Biochemist: This site on the HEPN domain-containing protein from Sulfolobaceae mixes hydrophobic side chains with lysines, arginines and exposed loop backbone. A binder must cover the greasy parts without stranding polar groups.

The target sequence is: MNKADILLNEAEIDLKFKCFNKSVSASYFAVRKEIEYLAIKLGSTIPRRDDKLINILKHLGKDKLAEDVLYLYERRKDADYGDTGMDEGIAINCLNIAKIVITEVRRLSQSIT

The starting design, a 90-residue minibinder, is: SAALESLADLLEKSDDPEVRRLARKLRRAVRRLERNPNSPAARRIRIRVIKLLVRLYVAVDDVDDDDPSNDEELDAIEERLGRQIRRLIQ

Structural biologist: The binder's third and fourth helices face that site. All structures and outcomes here are computed rather than measured, so real binding may differ.

Biochemist: What happens with glutamine in place of the binder's Arg55, on helix 3?

Structural biologist: It comes out far ahead in the prediction and becomes the current lead. Both side chains lie against the target's loop at Gly43 and Ser44, but the hydrogen bond moves from the backbone of Gly43 to that of Leu42. A shorter, neutral side chain may better suit this positively charged site.

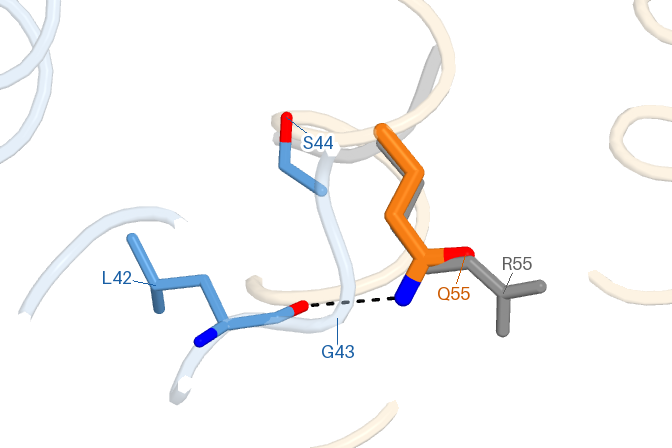
Glutamine in place of Arg55, near target Leu42, Gly43 and Ser44, with the old side chain gray, the new one orange and target residues blue. In every panel, a dashed line is a polar contact in that particular model; some don't hold up in repeat predictions, and the text doesn't count them.

Biochemist: And valine in place of Lys51, a turn earlier?

Structural biologist: That ranks far worse. Lysine rests against target Leu42, whereas valine leaves no reliably predicted complex. Lysine's long hydrocarbon stem probably reaches where valine cannot.

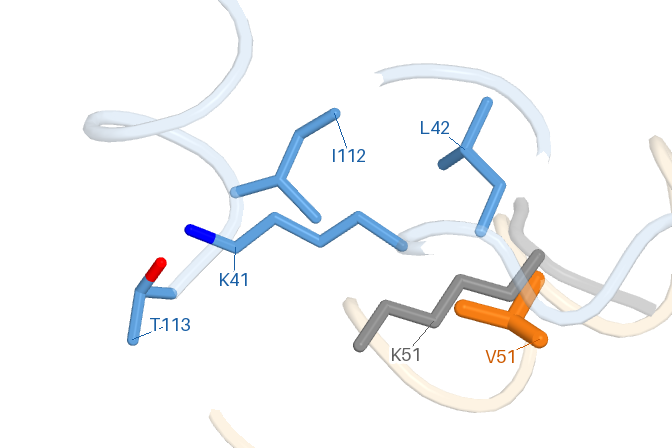
Valine in place of Lys51, near target Lys41, Leu42 and Ile112.

Biochemist: On helix 4, what about valine in place of Ile85?

Structural biologist: It is predicted to weaken binding. Isoleucine touches target His59, and valine touches both His59 and Leu60, so local contacts don't explain the drop. Elsewhere, binder Asp65 gains a salt bridge to target Arg49, but binder Val58 and Glu78 lose their respective contacts with target Thr45 and Lys52.

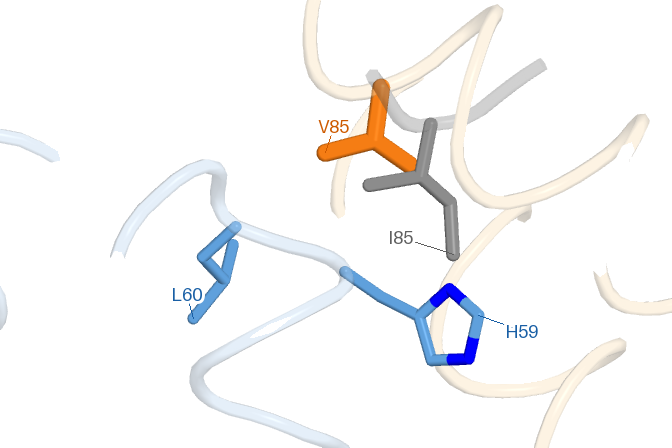
Valine in place of Ile85, near target His59 and Leu60.

Biochemist: Suppose a variant has threonine in place of Ile47, phenylalanine in place of Asp66 and proline in place of Arg86.

Structural biologist: It falls far behind in the prediction, with no dependable placement. In the current lead, Ile47 grazes target Ser111 and Ile112, Asp66 pairs with target Arg48, and Arg86 bonds to target Asp63 and the Lys58 backbone. Proline could also distort helix 4, but this variant cannot separate the three effects.

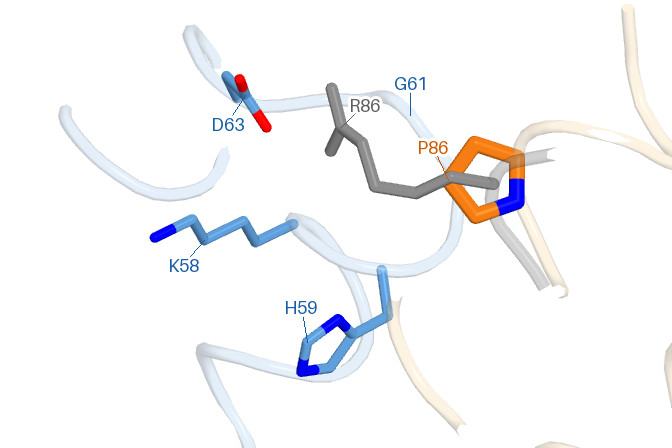
Proline in place of Arg86, near target Lys58, His59 and Asp63.

Biochemist: How does leucine in place of Gly82, on helix 4, fare?

Structural biologist: It ranks far worse, and the binder's position becomes uncertain. Glycine just brushes target His59, so the helices may approach too closely there to admit a bulky side chain.

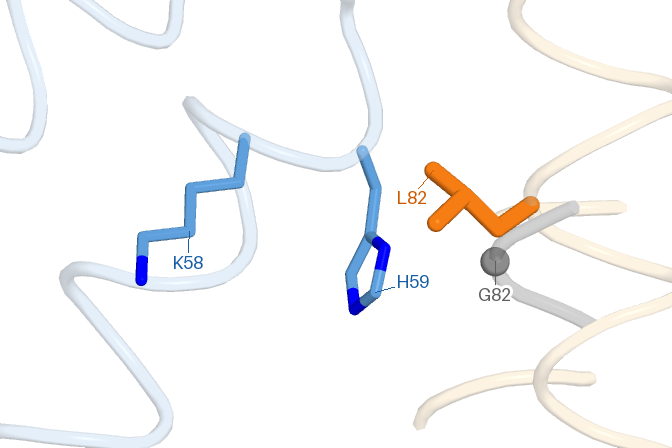
Leucine in place of Gly82, near target Lys58 and His59.

Biochemist: Back on helix 3, what about aspartate in place of Gln55?

Structural biologist: Predicted binding weakens sharply. Glutamine donates a hydrogen bond to the target's Leu42 backbone, while aspartate gives no convincing complex. It is shorter and cannot donate that bond, which may matter more than complementing the site's overall charge.

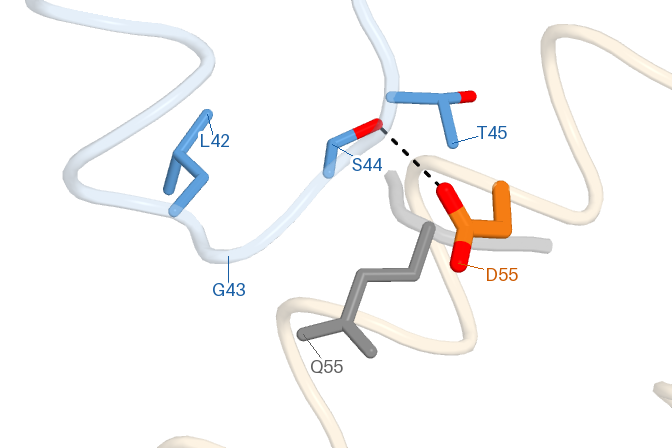
Aspartate in place of Gln55, near target Leu42, Gly43 and Ser44.

Biochemist: What does leucine in place of Arg86 do on its own?

Structural biologist: It comes out far behind in the prediction, without a trustworthy arrangement. Arginine forms a salt bridge with target Asp63 and a hydrogen bond to the Lys58 backbone. Leucine can make neither, suggesting that these polar contacts anchor helix 4.

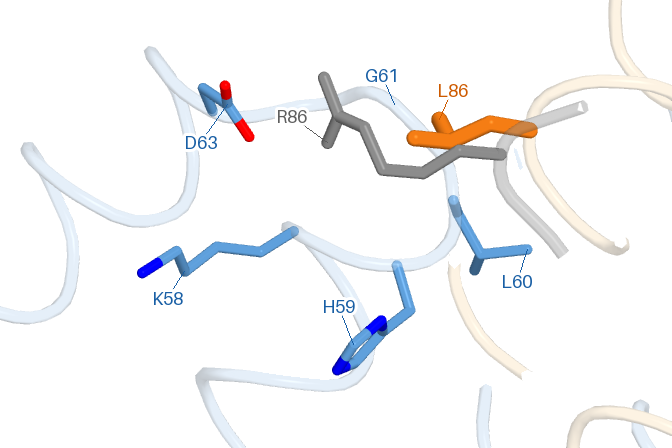
Leucine in place of Arg86, near target Lys58, His59 and Asp63.

Biochemist: And asparagine in place of Val58, on helix 3?

Structural biologist: This variant ranks far worse and cannot be placed reliably. Valine sits against Thr45 and Pro47 in the target's loop. A polar amide is probably a poor match for threonine's methyl group and proline's ring.

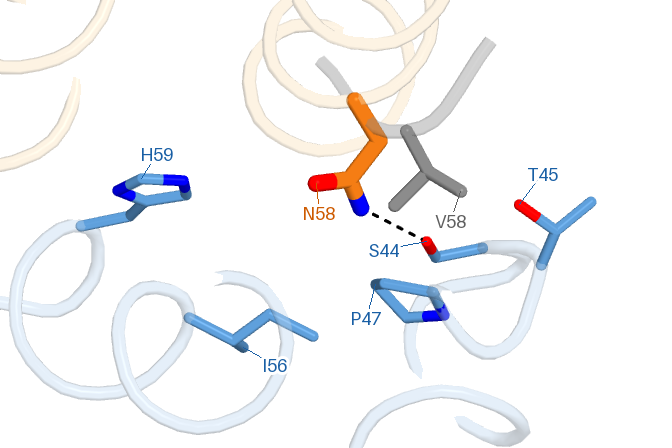
Asparagine in place of Val58, near target Thr45, Pro47 and Ile56.

Biochemist: What comes of glutamine in place of Glu78, on helix 4?

Structural biologist: The mutation is expected to weaken binding. A salt bridge with target Lys52 becomes a hydrogen bond, and binder Tyr57 loses contact with target Ile56. Since the two side chains are similar in size, the negative charge seems to be what counts.

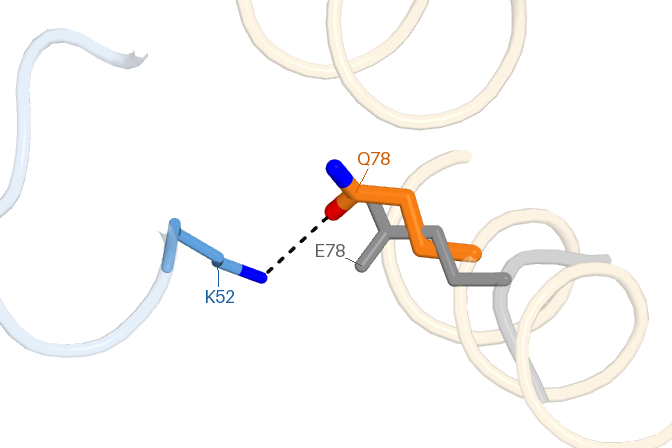
Glutamine in place of Glu78, near target Lys52.

Biochemist: How about arginine in place of Tyr57, on helix 3?

Structural biologist: The prediction puts it far behind. Tyrosine lies against target Ile56 and His59, and with arginine no clear binding mode emerges. Trading a broad aromatic ring for a flexible cation may spoil the fit and repel nearby target lysines.

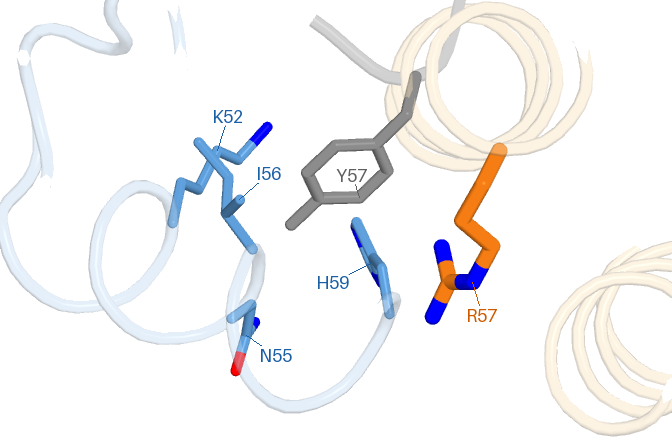
Arginine in place of Tyr57, near target Lys52, Ile56 and His59.

Biochemist: And isoleucine in place of Val54, on the same helix?

Structural biologist: It ranks worse. Valine touches target Leu42 and Ile56; isoleucine keeps Leu42 but exchanges Ile56 for Leu60. Binder Asp65 also gains a salt bridge with target Arg49. The extra carbon may shift an already snug hydrophobic fit.

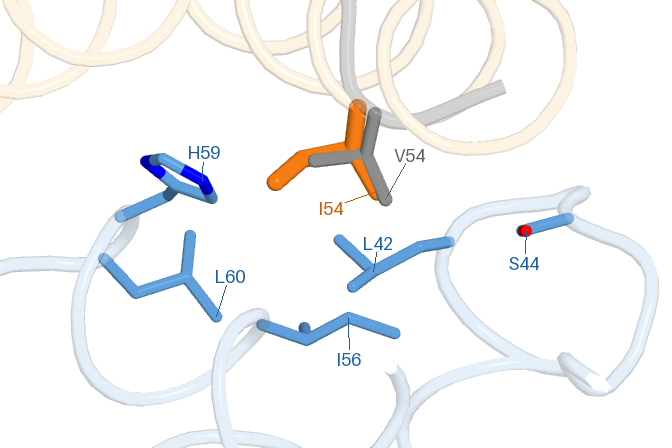
Isoleucine in place of Val54, near target Leu42, Ile56 and Leu60.

Biochemist: What happens with tyrosine in place of Val58?

Structural biologist: It comes out behind in the prediction. On the target, tyrosine keeps Pro47, gives up Thr45, and reaches Ile56 and Lys52, hydrogen-bonding to the latter's backbone. Binder Asp65 takes over from Glu78 in pairing with that lysine, while binder Gln55 and Tyr57 lose target Ser44 and Ile56, respectively. The large ring seems to gain contacts at its neighbors' expense.

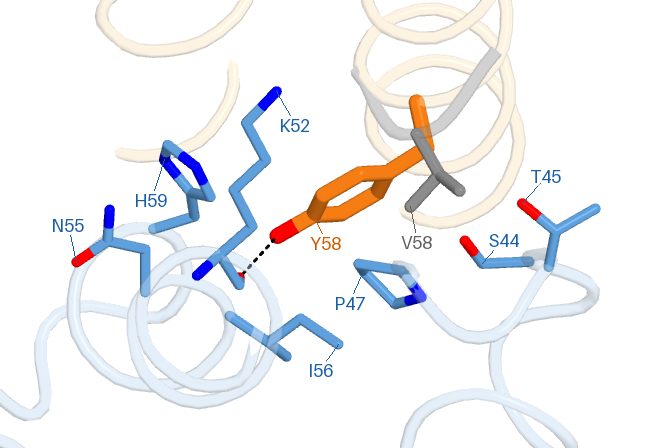
Tyrosine in place of Val58, near target Thr45, Pro47, Lys52 and Ile56.

Biochemist: Further along helix 3, what about tyrosine in place of Asp61?

Structural biologist: It ranks about the same, so the current lead stays. Aspartate forms a salt bridge with target Lys52, whereas tyrosine leans on Lys52 and Arg49. Binder Asp66 also loses its bridge to target Arg48. The added surface contact may roughly offset the lost charge pairs.

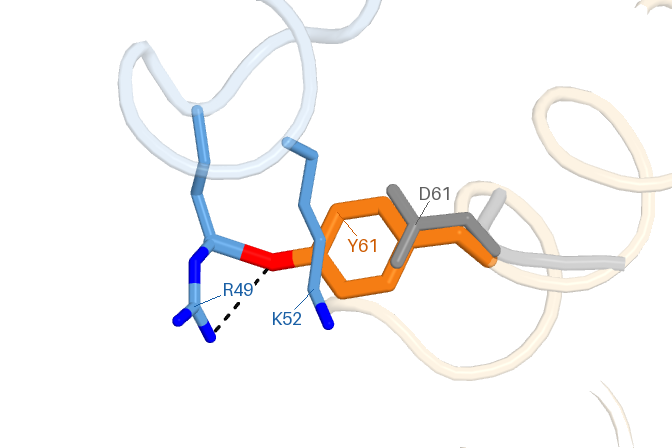
Tyrosine in place of Asp61, near target Arg49 and Lys52.

Biochemist: And alanine in place of Asp61?

Structural biologist: That is predicted to strengthen binding greatly, and it joins Gln55 in the current lead. Alanine still touches target Lys52, without the salt bridge. Binder Asp62 and Arg86 gain hydrogen bonds to the target backbone at Arg48 and His59, respectively, and binder Asp65 meets target Arg49, though Val58 loses target Thr45. A small, neutral residue may let the surrounding interface settle in a way that aspartate and tyrosine do not.

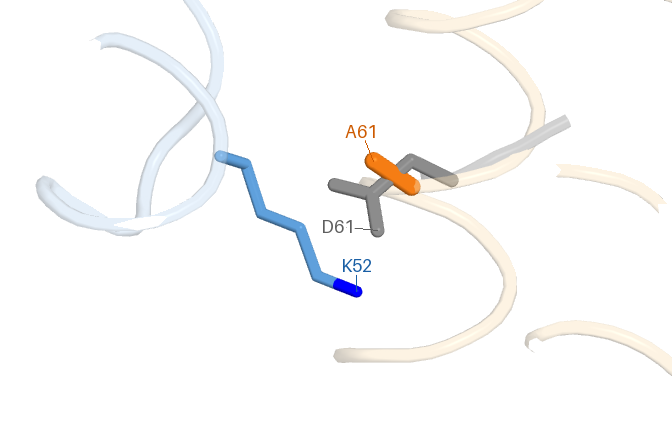
Alanine in place of Asp61, near target Lys52.

Biochemist: Suppose a variant has histidine in place of Asp62, glutamate in place of Asp71 and valine in place of Ile89.

Structural biologist: It ranks better, and all three mutations enter the current lead. On helix 3, His62 trades aspartate's contacts with target Arg48 for a hydrogen bond to Thr45 and contact with Pro47. On helix 4, residue 71 has no lasting target contact in either form, and Val89 touches target Leu60 as isoleucine does. Binder Val58 regains target Thr45 and Asp65 pairs with target Lys52, while Val54 loses target Ile56. A better fit along the loop is plausible, but no single mutation can take the credit.

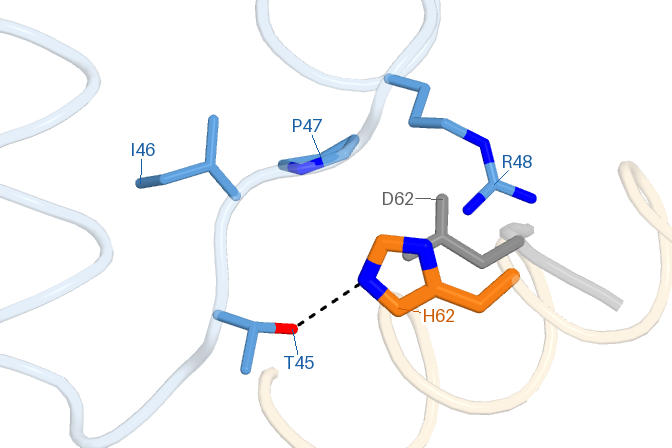
Histidine in place of Asp62, near target Thr45, Pro47 and Arg48.

Biochemist: What about aspartate in place of Ala61, glutamate in place of Asp65 and glutamine in place of Arg86?

Structural biologist: Together they land far behind in the prediction. On helix 3, Asp61 restores its salt bridge to target Lys52, but binder residues 64 and 65 lose theirs, with Glu65 pairing only with target Arg48. Gln86 keeps the hydrogen bonds to the target backbone and rests on His59, yet loses the bridge to Asp63. The lost charge pairs may be responsible, though the blame cannot be apportioned.

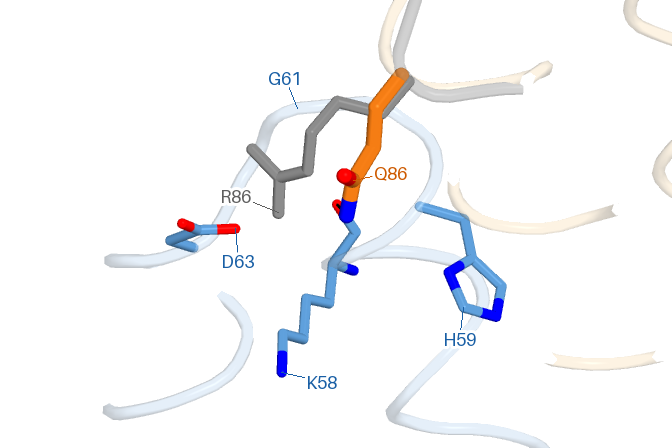
Glutamine in place of Arg86, near target Lys58, His59 and Asp63.

Biochemist: And leucine in place of His62?

Structural biologist: The prediction is about level, and the current lead keeps histidine. Leucine retains target Pro47 and adds Arg48 but drops the hydrogen bond to Thr45, while binder Asp65 loses its bridge to target Lys52. That hydrogen bond therefore appears dispensable.

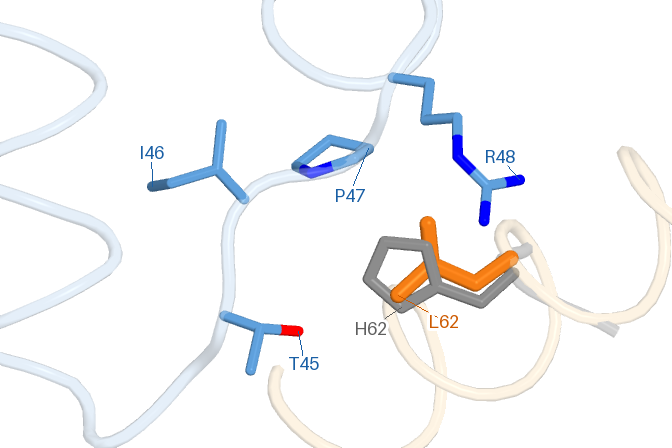
Leucine in place of His62, near target Thr45, Pro47 and Arg48.

Biochemist: Which design ranks best overall?

Structural biologist: The one carrying Gln55, Ala61, His62, Glu71 and Val89. It ranks far better than the start, with a confidently predicted interface.

Its sequence is: SAALESLADLLEKSDDPEVRRLARKLRRAVRRLERNPNSPAARRIRIRVIKLLVQLYVAVAHVDDDDPSNEEELDAIEERLGRQIRRLVQ

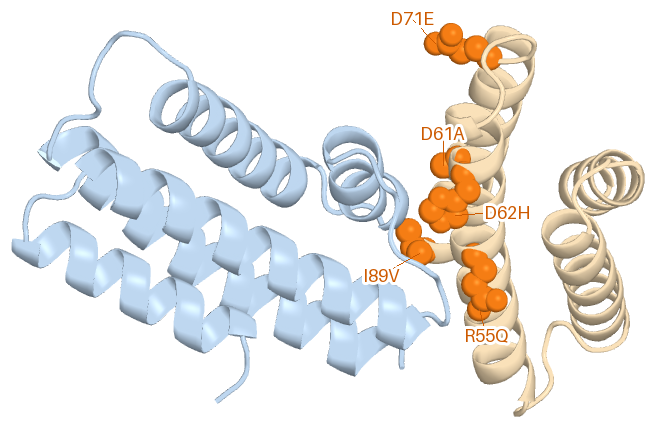
The whole final complex, with the target pale blue, the binder pale orange and side chains that differ from the start as orange spheres.

Biochemist: So what does this target want from a binder?

Structural biologist: The predictions favor a closely fitted hydrophobic center. On helix 3, that means Lys51's long stem and a compact Val54 against target Leu42, aromatic Tyr57 against target Ile56 and His59, and Val58 against the target's loop. Helix 4 supplies Ile85 and an aliphatic residue at 89 near target Leu60, with glycine leaving room at 82.

Around that center, they favor a neutral hydrogen-bond donor at binder position 55, a small neutral residue at 61, and arginine at 86 to pair with target Asp63. The binder's acids at 64, 65, 66 and 78 complement target Arg48 and Lys52, while position 62 accepts histidine or leucine. The predictions argue against extra bulk at 54, 58 or 82, shortening 51 or 85, a polar amide at 58, charge at 55 or 57, and neutralizing 78 or 86.